# Designing a minibinder against a DUF899 protein

The target was a DUF899 domain-containing protein from Pseudomonadota, possibly a single domain of it: MVPVEEHFSFTGPEGEVSLVDLFHGRRQLIVYCAMLEPGAAPCQGCSMVMDNIGHNIVHVNARDTTFVFTSPAPQSEIIALQKRMGWHTPWYTDHGRRFADAFDAGKGFAVNVFIRDDDNRVYRTYFTTDRGGELFDTNFRLLDLTPYGRQETWEDSPEGWPQSPPFEWWRMHDEYDR

The starting design was a 76-residue minibinder: GVEELLREAERKFREFKRRVREEKRKGKKFSRASYYLLMEIYDLILLAFKIAYPEEFPIVEDFERKLNRFVNEVYR

A model of the two together, with the target as the first chain:
Amino acid sequence: MVPVEEHFSFTGPEGEVSLVDLFHGRRQLIVYCAMLEPGAAPCQGCSMVMDNIGHNIVHVNARDTTFVFTSPAPQSEIIALQKRMGWHTPWYTDHGRRFADAFDAGKGFAVNVFIRDDDNRVYRTYFTTDRGGELFDTNFRLLDLTPYGRQETWEDSPEGWPQSPPFEWWRMHDEYDR
Amino acid sequence: GVEELLREAERKFREFKRRVREEKRKGKKFSRASYYLLMEIYDLILLAFKIAYPEEFPIVEDFERKLNRFVNEVYR
Repeated sequence: MVPVEEHFSFTGPEGEVSLVDLFHGRRQLIVYCAMLEPGAAPCQGCSMVMDNIGHNIVHVNARDTTFVFTSPAPQSEIIALQKRMGWHTPWYTDHGRRFADAFDAGKGFAVNVFIRDDDNRVYRTYFTTDRGGELFDTNFRLLDLTPYGRQETWEDSPEGWPQSPPFEWWRMHDEYDR
Repeated sequence: GVEELLREAERKFREFKRRVREEKRKGKKFSRASYYLLMEIYDLILLAFKIAYPEEFPIVEDFERKLNRFVNEVYR
């Protein structure tokens, strides 16, 4: 684990908060650095993660662990999106991507995991991005059990079943045809 | 330790690259066997992070970024 020596601040729905505050009094913190820029359309991959965390966050919290989203978008845009999607996971504004860039998140999303000690010193314990983030996608775990899987063109699967290009079939959960 | 985990991860990554490149040359799709090998590599990375000393953390991170660059090419 690596000490986090820099101070970071975020904006939440009730005002400015620190990295220590994101722990919500718990000992472990998982931060999903999402790709929501000011004024931008939301990322479908990030939205799948938010859908998958859903009520599962209660089980995570029960084991002294907090899960939050961060992104550059202002709180007004985050709150509007949360209301549209029925999401309740805490989501903080990372102004100018300062926090995400400090951990070299690149242009996409990243996951950073932290622990704090009794003196509120923070340590970074895990990092992933890109396909490493599939661990958050329970929907893919379920599809991977099936013969035809995700039905994406990269996947070698039994003949006779249509496939779509990867990522292009992804929608916000309220945008799929019934 | 981390060195041993990353040595095994590197070995699996070389095999993964070899398999995927051969599949592509033969006009074949990305096989489930290749995908499961990729998941084994990510599991080794997770284990390496869990036991990494502070000076080892960047080494594990650099390996993961190298893996991800290749995987991004494959998923295209």

The site ran along a target strand, from Arg124 to Thr128, past the helical residues Arg131 to Glu134, to loops bearing Trp154 and Phe167. The binder faced it with helices 2 and 3 and the loop before helix 2. All structures and binding outcomes here were computed, not measured. Each variant was made from and compared with the working design, the best so far.

## The loop and the aromatic side chains

Phe30Asp + Tyr53Val was predicted to be tolerated, with no gain, and was not kept. Binder Phe30 had packed against target Trp154 and formed backbone hydrogen bonds with Trp154 and Asp156, while Tyr53 only grazed target Met1. Neither replacement held a steady contact, so the contacts did not explain the even result.

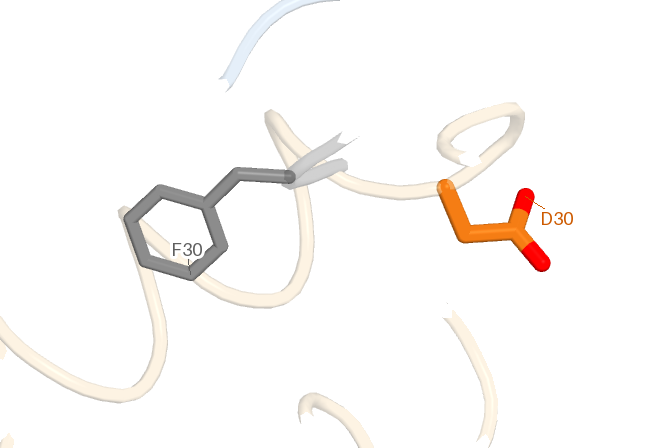
Phe30Asp, with the old binder overlaid on the new pose, the old side chain gray and the new orange; target residues, blue in close-ups, are too distant to appear. Dashes in these pictures mark polar contacts in a single prediction; the text follows the consensus of the predictions, so the two can differ.

Glu23Gln + Tyr75Trp was expected to give a stronger binder and became the working design. Position 23, in helix 1, made no steady target contact. On helix 3, Trp75 met the same target residues as tyrosine had: Arg131, Trp154 and Phe167. Its broader ring may have covered them better, although the two changes were not separated.

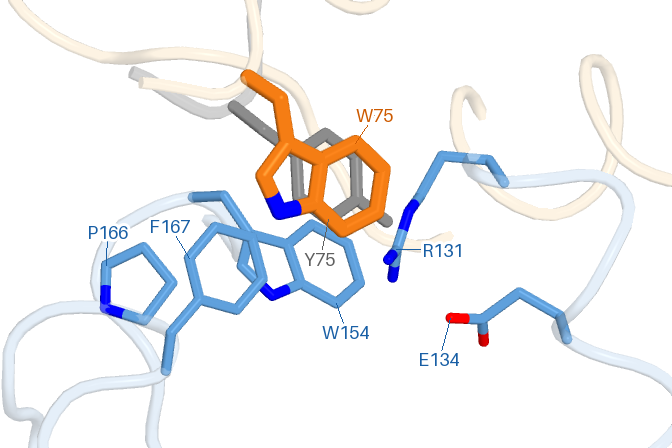
Tyr75Trp beside target Arg131, Trp154, Pro166 and Phe167.

Phe49Tyr + Trp75Tyr was predicted to be damaging. Tyr49, on helix 2, still packed against target Tyr126 and Phe127, and Tyr75 kept its partners too, although binder Arg65 lost a hydrogen bond to the backbone of target Phe103. The smaller ring at 75 or the added hydroxyl at 49 may have fitted less well.

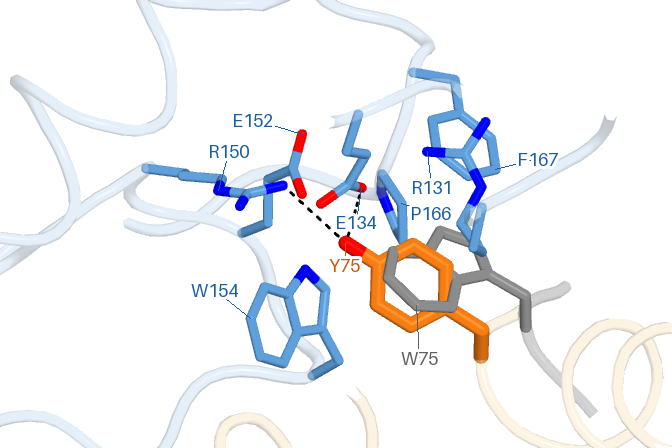
Trp75Tyr among target Arg131, Trp154 and Phe167.

With Tyr42Leu + Phe57Tyr, a much weaker binder was expected. Leu42, on helix 2, retained target Gly132 but lost the packing against Arg131. Tyr57, on helix 3, still touched target Val2, Arg124 and Thr125, but traded packing on Tyr126 for a hydrogen bond to its backbone. That bond apparently could not make up for the lost packing.

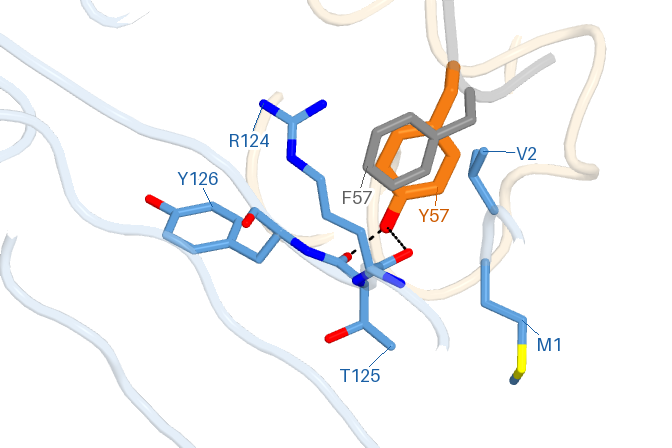
Phe57Tyr near target Val2, Arg124, Thr125 and Tyr126.

Tyr36Asn + Trp75Tyr was expected to hurt. Binder Tyr36 had only brushed target Asp144, and asparagine made no steady contact. Tyr75 stayed against target Arg131 and Trp154 but lost Phe167, again suggesting that the larger ring suited this patch.

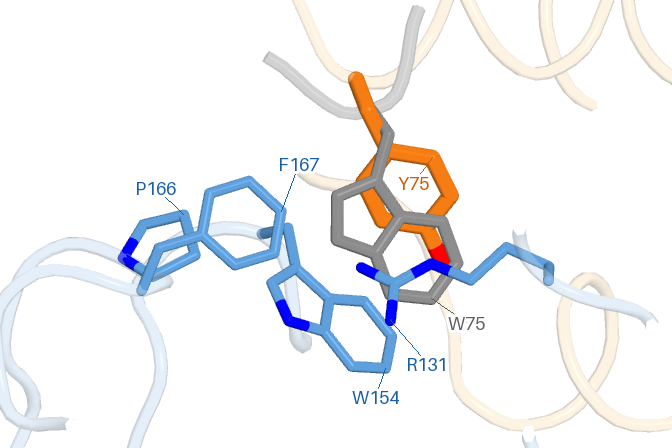
Trp75Tyr with target Arg131, Trp154, Pro166 and Phe167.

## Helix 3 and its neighbors

Glu64Gln + Val71Ser was predicted to be advantageous and was carried forward. Gln64 kept the hydrogen bond to target Thr128, shifted its packing to Phe127 and bonded to that residue's backbone. Unlike a carboxylate, an amide can donate a hydrogen bond as well as accept one. Ser71 preserved valine's contact with target Arg131 and added a hydrogen bond to its backbone. Either new bond could have contributed.

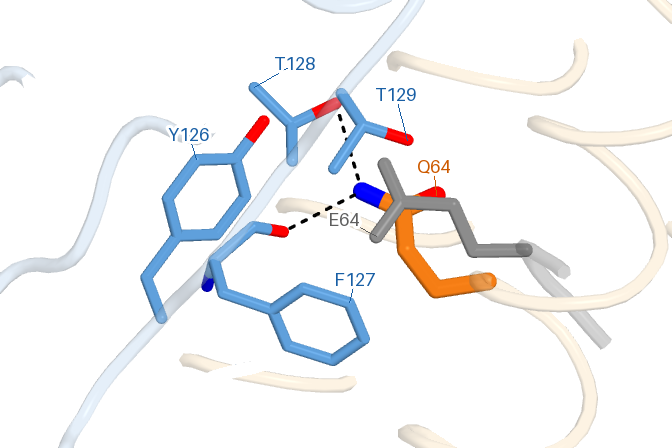
Glu64Gln alongside target Tyr126, Phe127, Thr128 and Thr129.

Lys29Ser + Phe57Val was expected to yield a weaker binder. In the loop, Lys29 had packed on target Thr153 and hydrogen-bonded to Gln163; the shorter serine bonded only to the Thr153 backbone. Val57 touched target Val2 alone, whereas phenylalanine had also reached Met1 and Thr125. Lost reach at either position could account for the result.

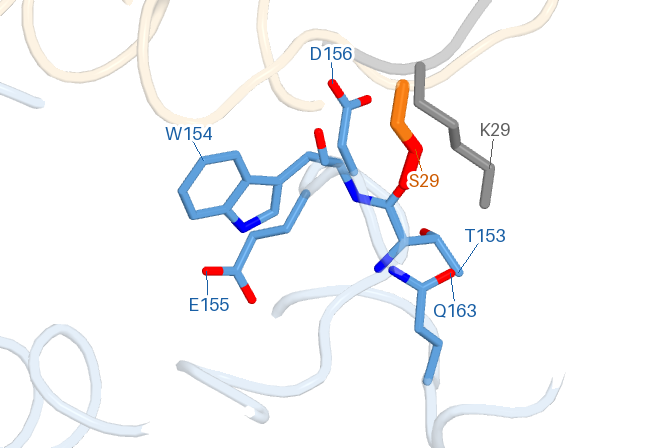
Lys29Ser near target Thr153, Trp154, Asp156 and Gln163.

The double reversion Gln64Glu + Trp75Tyr was predicted to be damaging. Glu64 held target Thr128 but gave up the backbone bond to Phe127. Tyr75 packed only on target Arg131, where tryptophan had also covered Trp154, Pro166 and Phe167. Binder Ser71 lost its backbone bond too, so the effect seemed to spread along the helix.

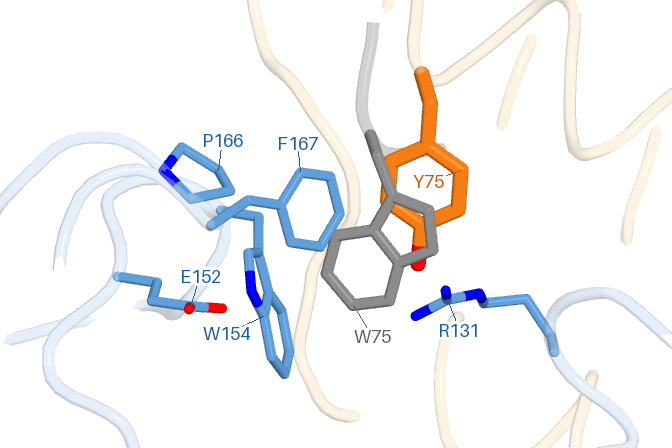
Trp75Tyr with target Arg131, Glu152, Trp154 and Phe167.

Glu61Met + Arg65Gln was expected to hurt binding. Binder Glu61 had formed a salt bridge with target Arg124, and binder Arg65 another with target Asp104. Met61 packed on Asp104 and Phe127, while Gln65 made no steady contact. Removing Arg65 ended its like-charge approach to Arg124, but the lost bridges probably mattered more.

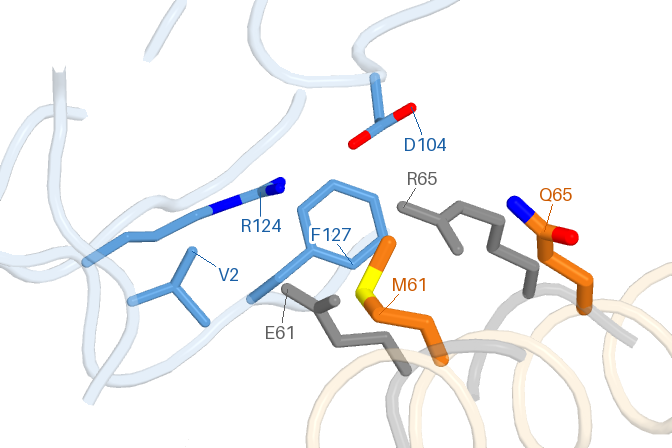
Glu61Met + Arg65Gln facing target Asp104, Arg124 and Phe127.

Phe49Leu + Trp75Ile was predicted to be severely damaging. Leu49 still met target Tyr126 and Phe127. Ile75 touched target Arg131 and Trp154, and its backbone bonded to Arg131, but it no longer reached Pro166 or Phe167. Smaller aliphatic groups plausibly covered these ring-rich surfaces less well than flat aromatics.

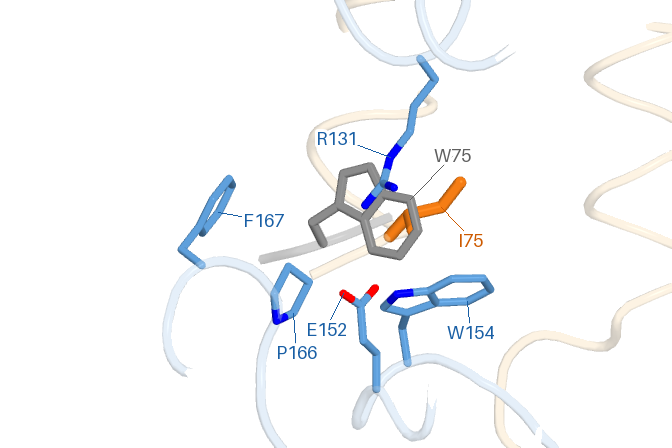
Trp75Ile beside target Arg131, Trp154, Pro166 and Phe167.

## Helix 2 and the charged surface

Tyr35Arg + Asn68His was expected to produce a far weaker binder. Binder Tyr35 had hydrogen-bonded to both target Glu134 and Arg150. Arginine kept the packing on Trp154 and formed a salt bridge with Glu134, but put its positive charge near Arg150, a likely penalty. On helix 3, His68 lost asparagine's bond to target Thr128, and nearby Ser71 lost contact with target Arg131.

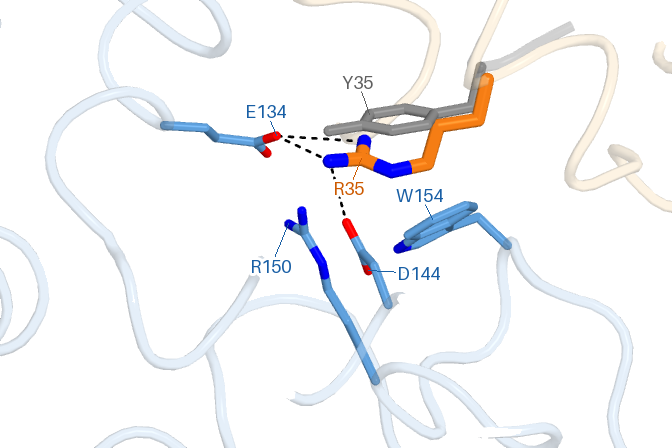
Tyr35Arg among target Glu134, Asp144, Arg150 and Trp154.

Tyr42His + Phe57Lys was expected to hurt badly. Binder Tyr42 had packed on target Arg131 and Gly132 and bonded to the Gly132 backbone; the shorter histidine kept only the Gly132 packing. Lys57 touched target Met1 but lost Val2 and Thr125. A flexible, charged chain was probably a poor substitute for the nonpolar ring.

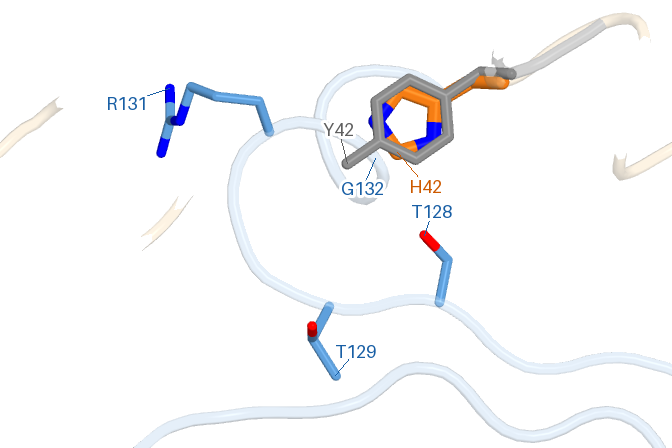
Tyr42His near target Thr128, Thr129, Arg131 and Gly132.

Arg19Lys + Met39Tyr was expected to help, and it became the working design. Position 19, in helix 1, had no steady target contact. Met39 had scarcely touched target Arg131, whereas Tyr39 packed on Glu134 and Arg141 and hydrogen-bonded to Glu134 and Arg150, while binder Tyr35 lost its Arg150 bond. A neutral hydroxyl can serve partners of either charge, making Tyr39 the likelier, though unproven, source of the gain.

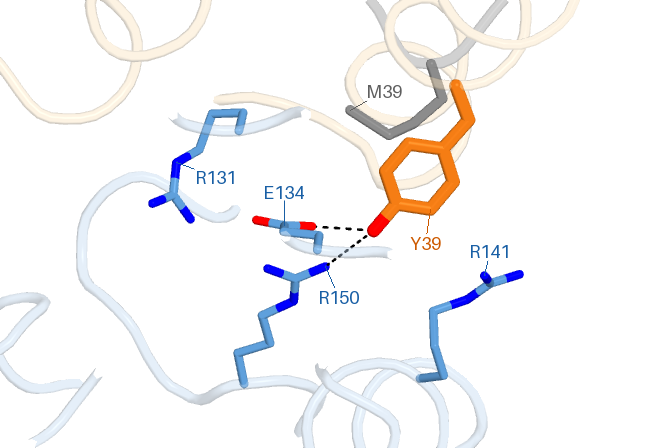
Met39Tyr with target Arg131, Glu134, Arg141 and Arg150.

For Phe30Ile + Tyr35His, the prediction was a much weaker binder. Ile30 retained the backbone bond to target Trp154 but lost the packing there and the bond to Asp156. His35 stayed on Trp154 but no longer engaged Glu134. Because an earlier variant had tolerated losing Phe30, position 35 was the stronger suspect.

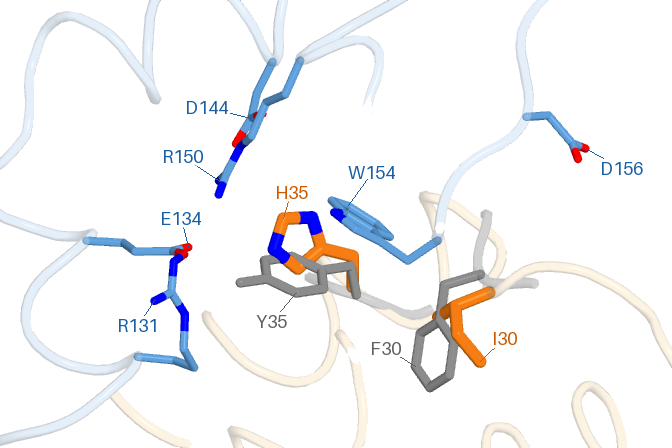
Phe30Ile + Tyr35His around target Glu134, Arg150, Trp154 and Asp156.

Arg32Gln + Arg69Ser was predicted to make little difference and was not kept. Binder Arg32 had bonded to the backbones of target Asp144, Thr146 and Pro147 and formed a salt bridge with Glu155; glutamine only skimmed this area. Position 69 made marginal contact with target Asp130 either way. The contacts did not explain why so much could be given up.

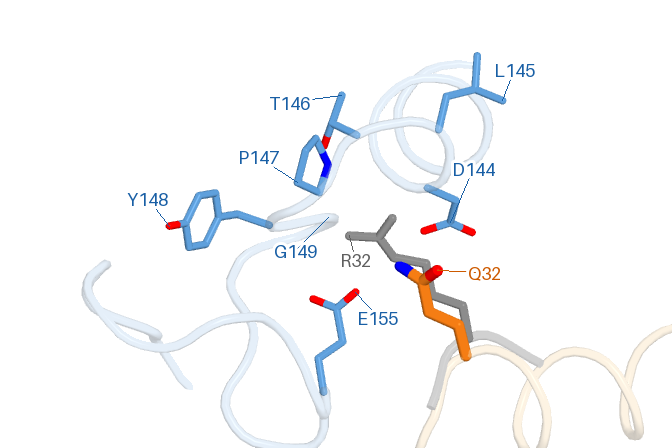
Arg32Gln near target Asp144, Thr146, Pro147 and Glu155.

## Around target Arg131

Arg65Ala + Ser71Lys was predicted to be highly damaging, and no reliable bound arrangement emerged. The changes removed the side chains that had formed a salt bridge with target Asp104 and a hydrogen bond with the Arg131 backbone. Without a trustworthy pose, the new contacts could not be assessed.

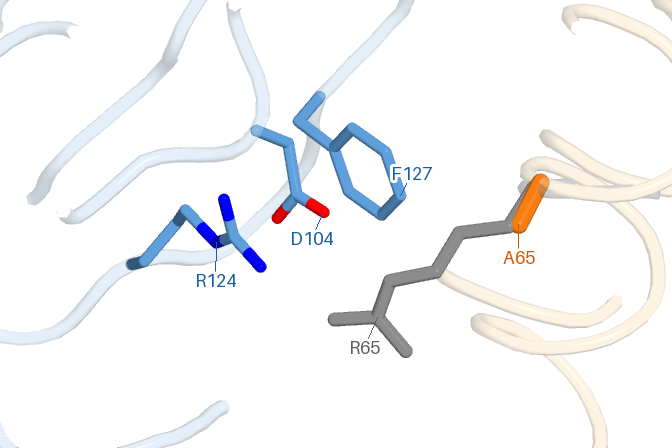
Arg65Ala, overlaid on the earlier design's pose, with target Asp104, Arg124 and Phe127.

Tyr39Phe + Ser71Lys was expected to give a far weaker binder. Lacking the hydroxyl, Phe39 packed on target Glu134 but lost the hydrogen bonds to Glu134 and Arg150 and the contact with Arg141. Lys71 gained a salt bridge with target Asp130 but lacked serine's bond to the Arg131 backbone. The new charge pair apparently did not compensate.

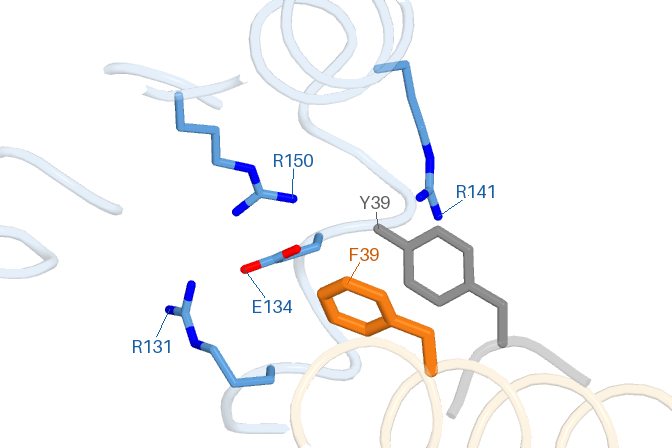
Tyr39Phe among target Arg131, Glu134, Arg141 and Arg150.

Ser71Ile + Trp75Tyr was expected to hurt severely. Ile71 packed on target Arg131 but had no hydroxyl to bond with its backbone. Tyr75 kept target Arg131, Trp154 and Phe167 but lost Pro166 and Trp170. The drop exceeded those of other variants carrying Trp75Tyr, hinting that bulk at 71 added a cost.

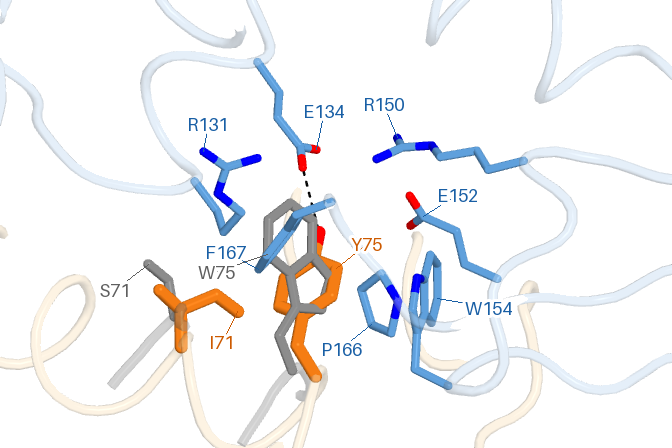
Ser71Ile + Trp75Tyr near target Arg131, Trp154, Pro166 and Phe167.

## The assembled interface

The best design overall carried Arg19Lys + Glu23Gln + Met39Tyr + Glu64Gln + Val71Ser + Tyr75Trp. It was expected to be a far stronger binder than the starting design, and its interface was predicted with confidence.

Its sequence was: GVEELLREAERKFREFKRKVREQKRKGKKFSRASYYLLYEIYDLILLAFKIAYPEEFPIVEDFQRKLNRFSNEVWR

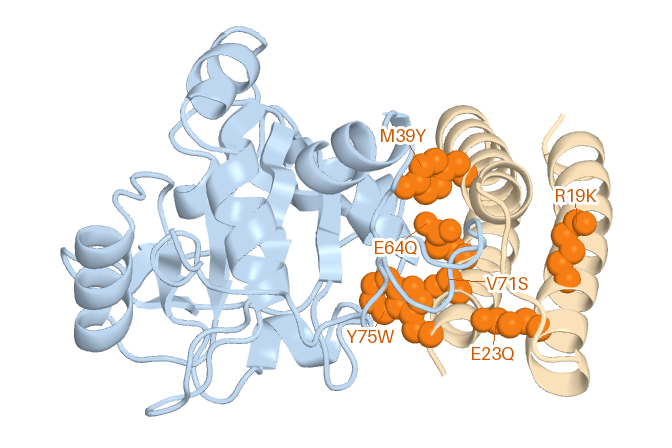
The whole final complex, with the target pale blue, the binder pale orange and side chains that differ from the start as orange spheres.

## What the target wants

Because changes came in pairs, preferences at single positions remained inferences. The predictions favored large aromatic side chains on the binder: Trp75 against target Arg131, Trp154 and Phe167, Phe49 against Tyr126 and Phe127, and Phe57 against Val2 and Thr125. They favored tyrosine at 35 and 39, where hydroxyls met the charged surface around target Glu134, and at 42, beside Arg131 and Gly132.

Along helix 3, they favored neutral hydrogen-bonding groups: Gln64 and Asn68 toward target Phe127 to Thr129, and a small Ser71 at the Arg131 backbone. Binder Glu61 and Arg65 supplied charges complementary to target Arg124 and Asp104.

The predictions argued against shrinking those aromatics, adding a hydroxyl at 49 or 57, placing a positive charge at 35, enlarging 71 or removing the salt bridges at 61 and 65. Binder positions 30 and 32 each tolerated a replacement despite their visible contacts, so the interface appeared to depend on them less.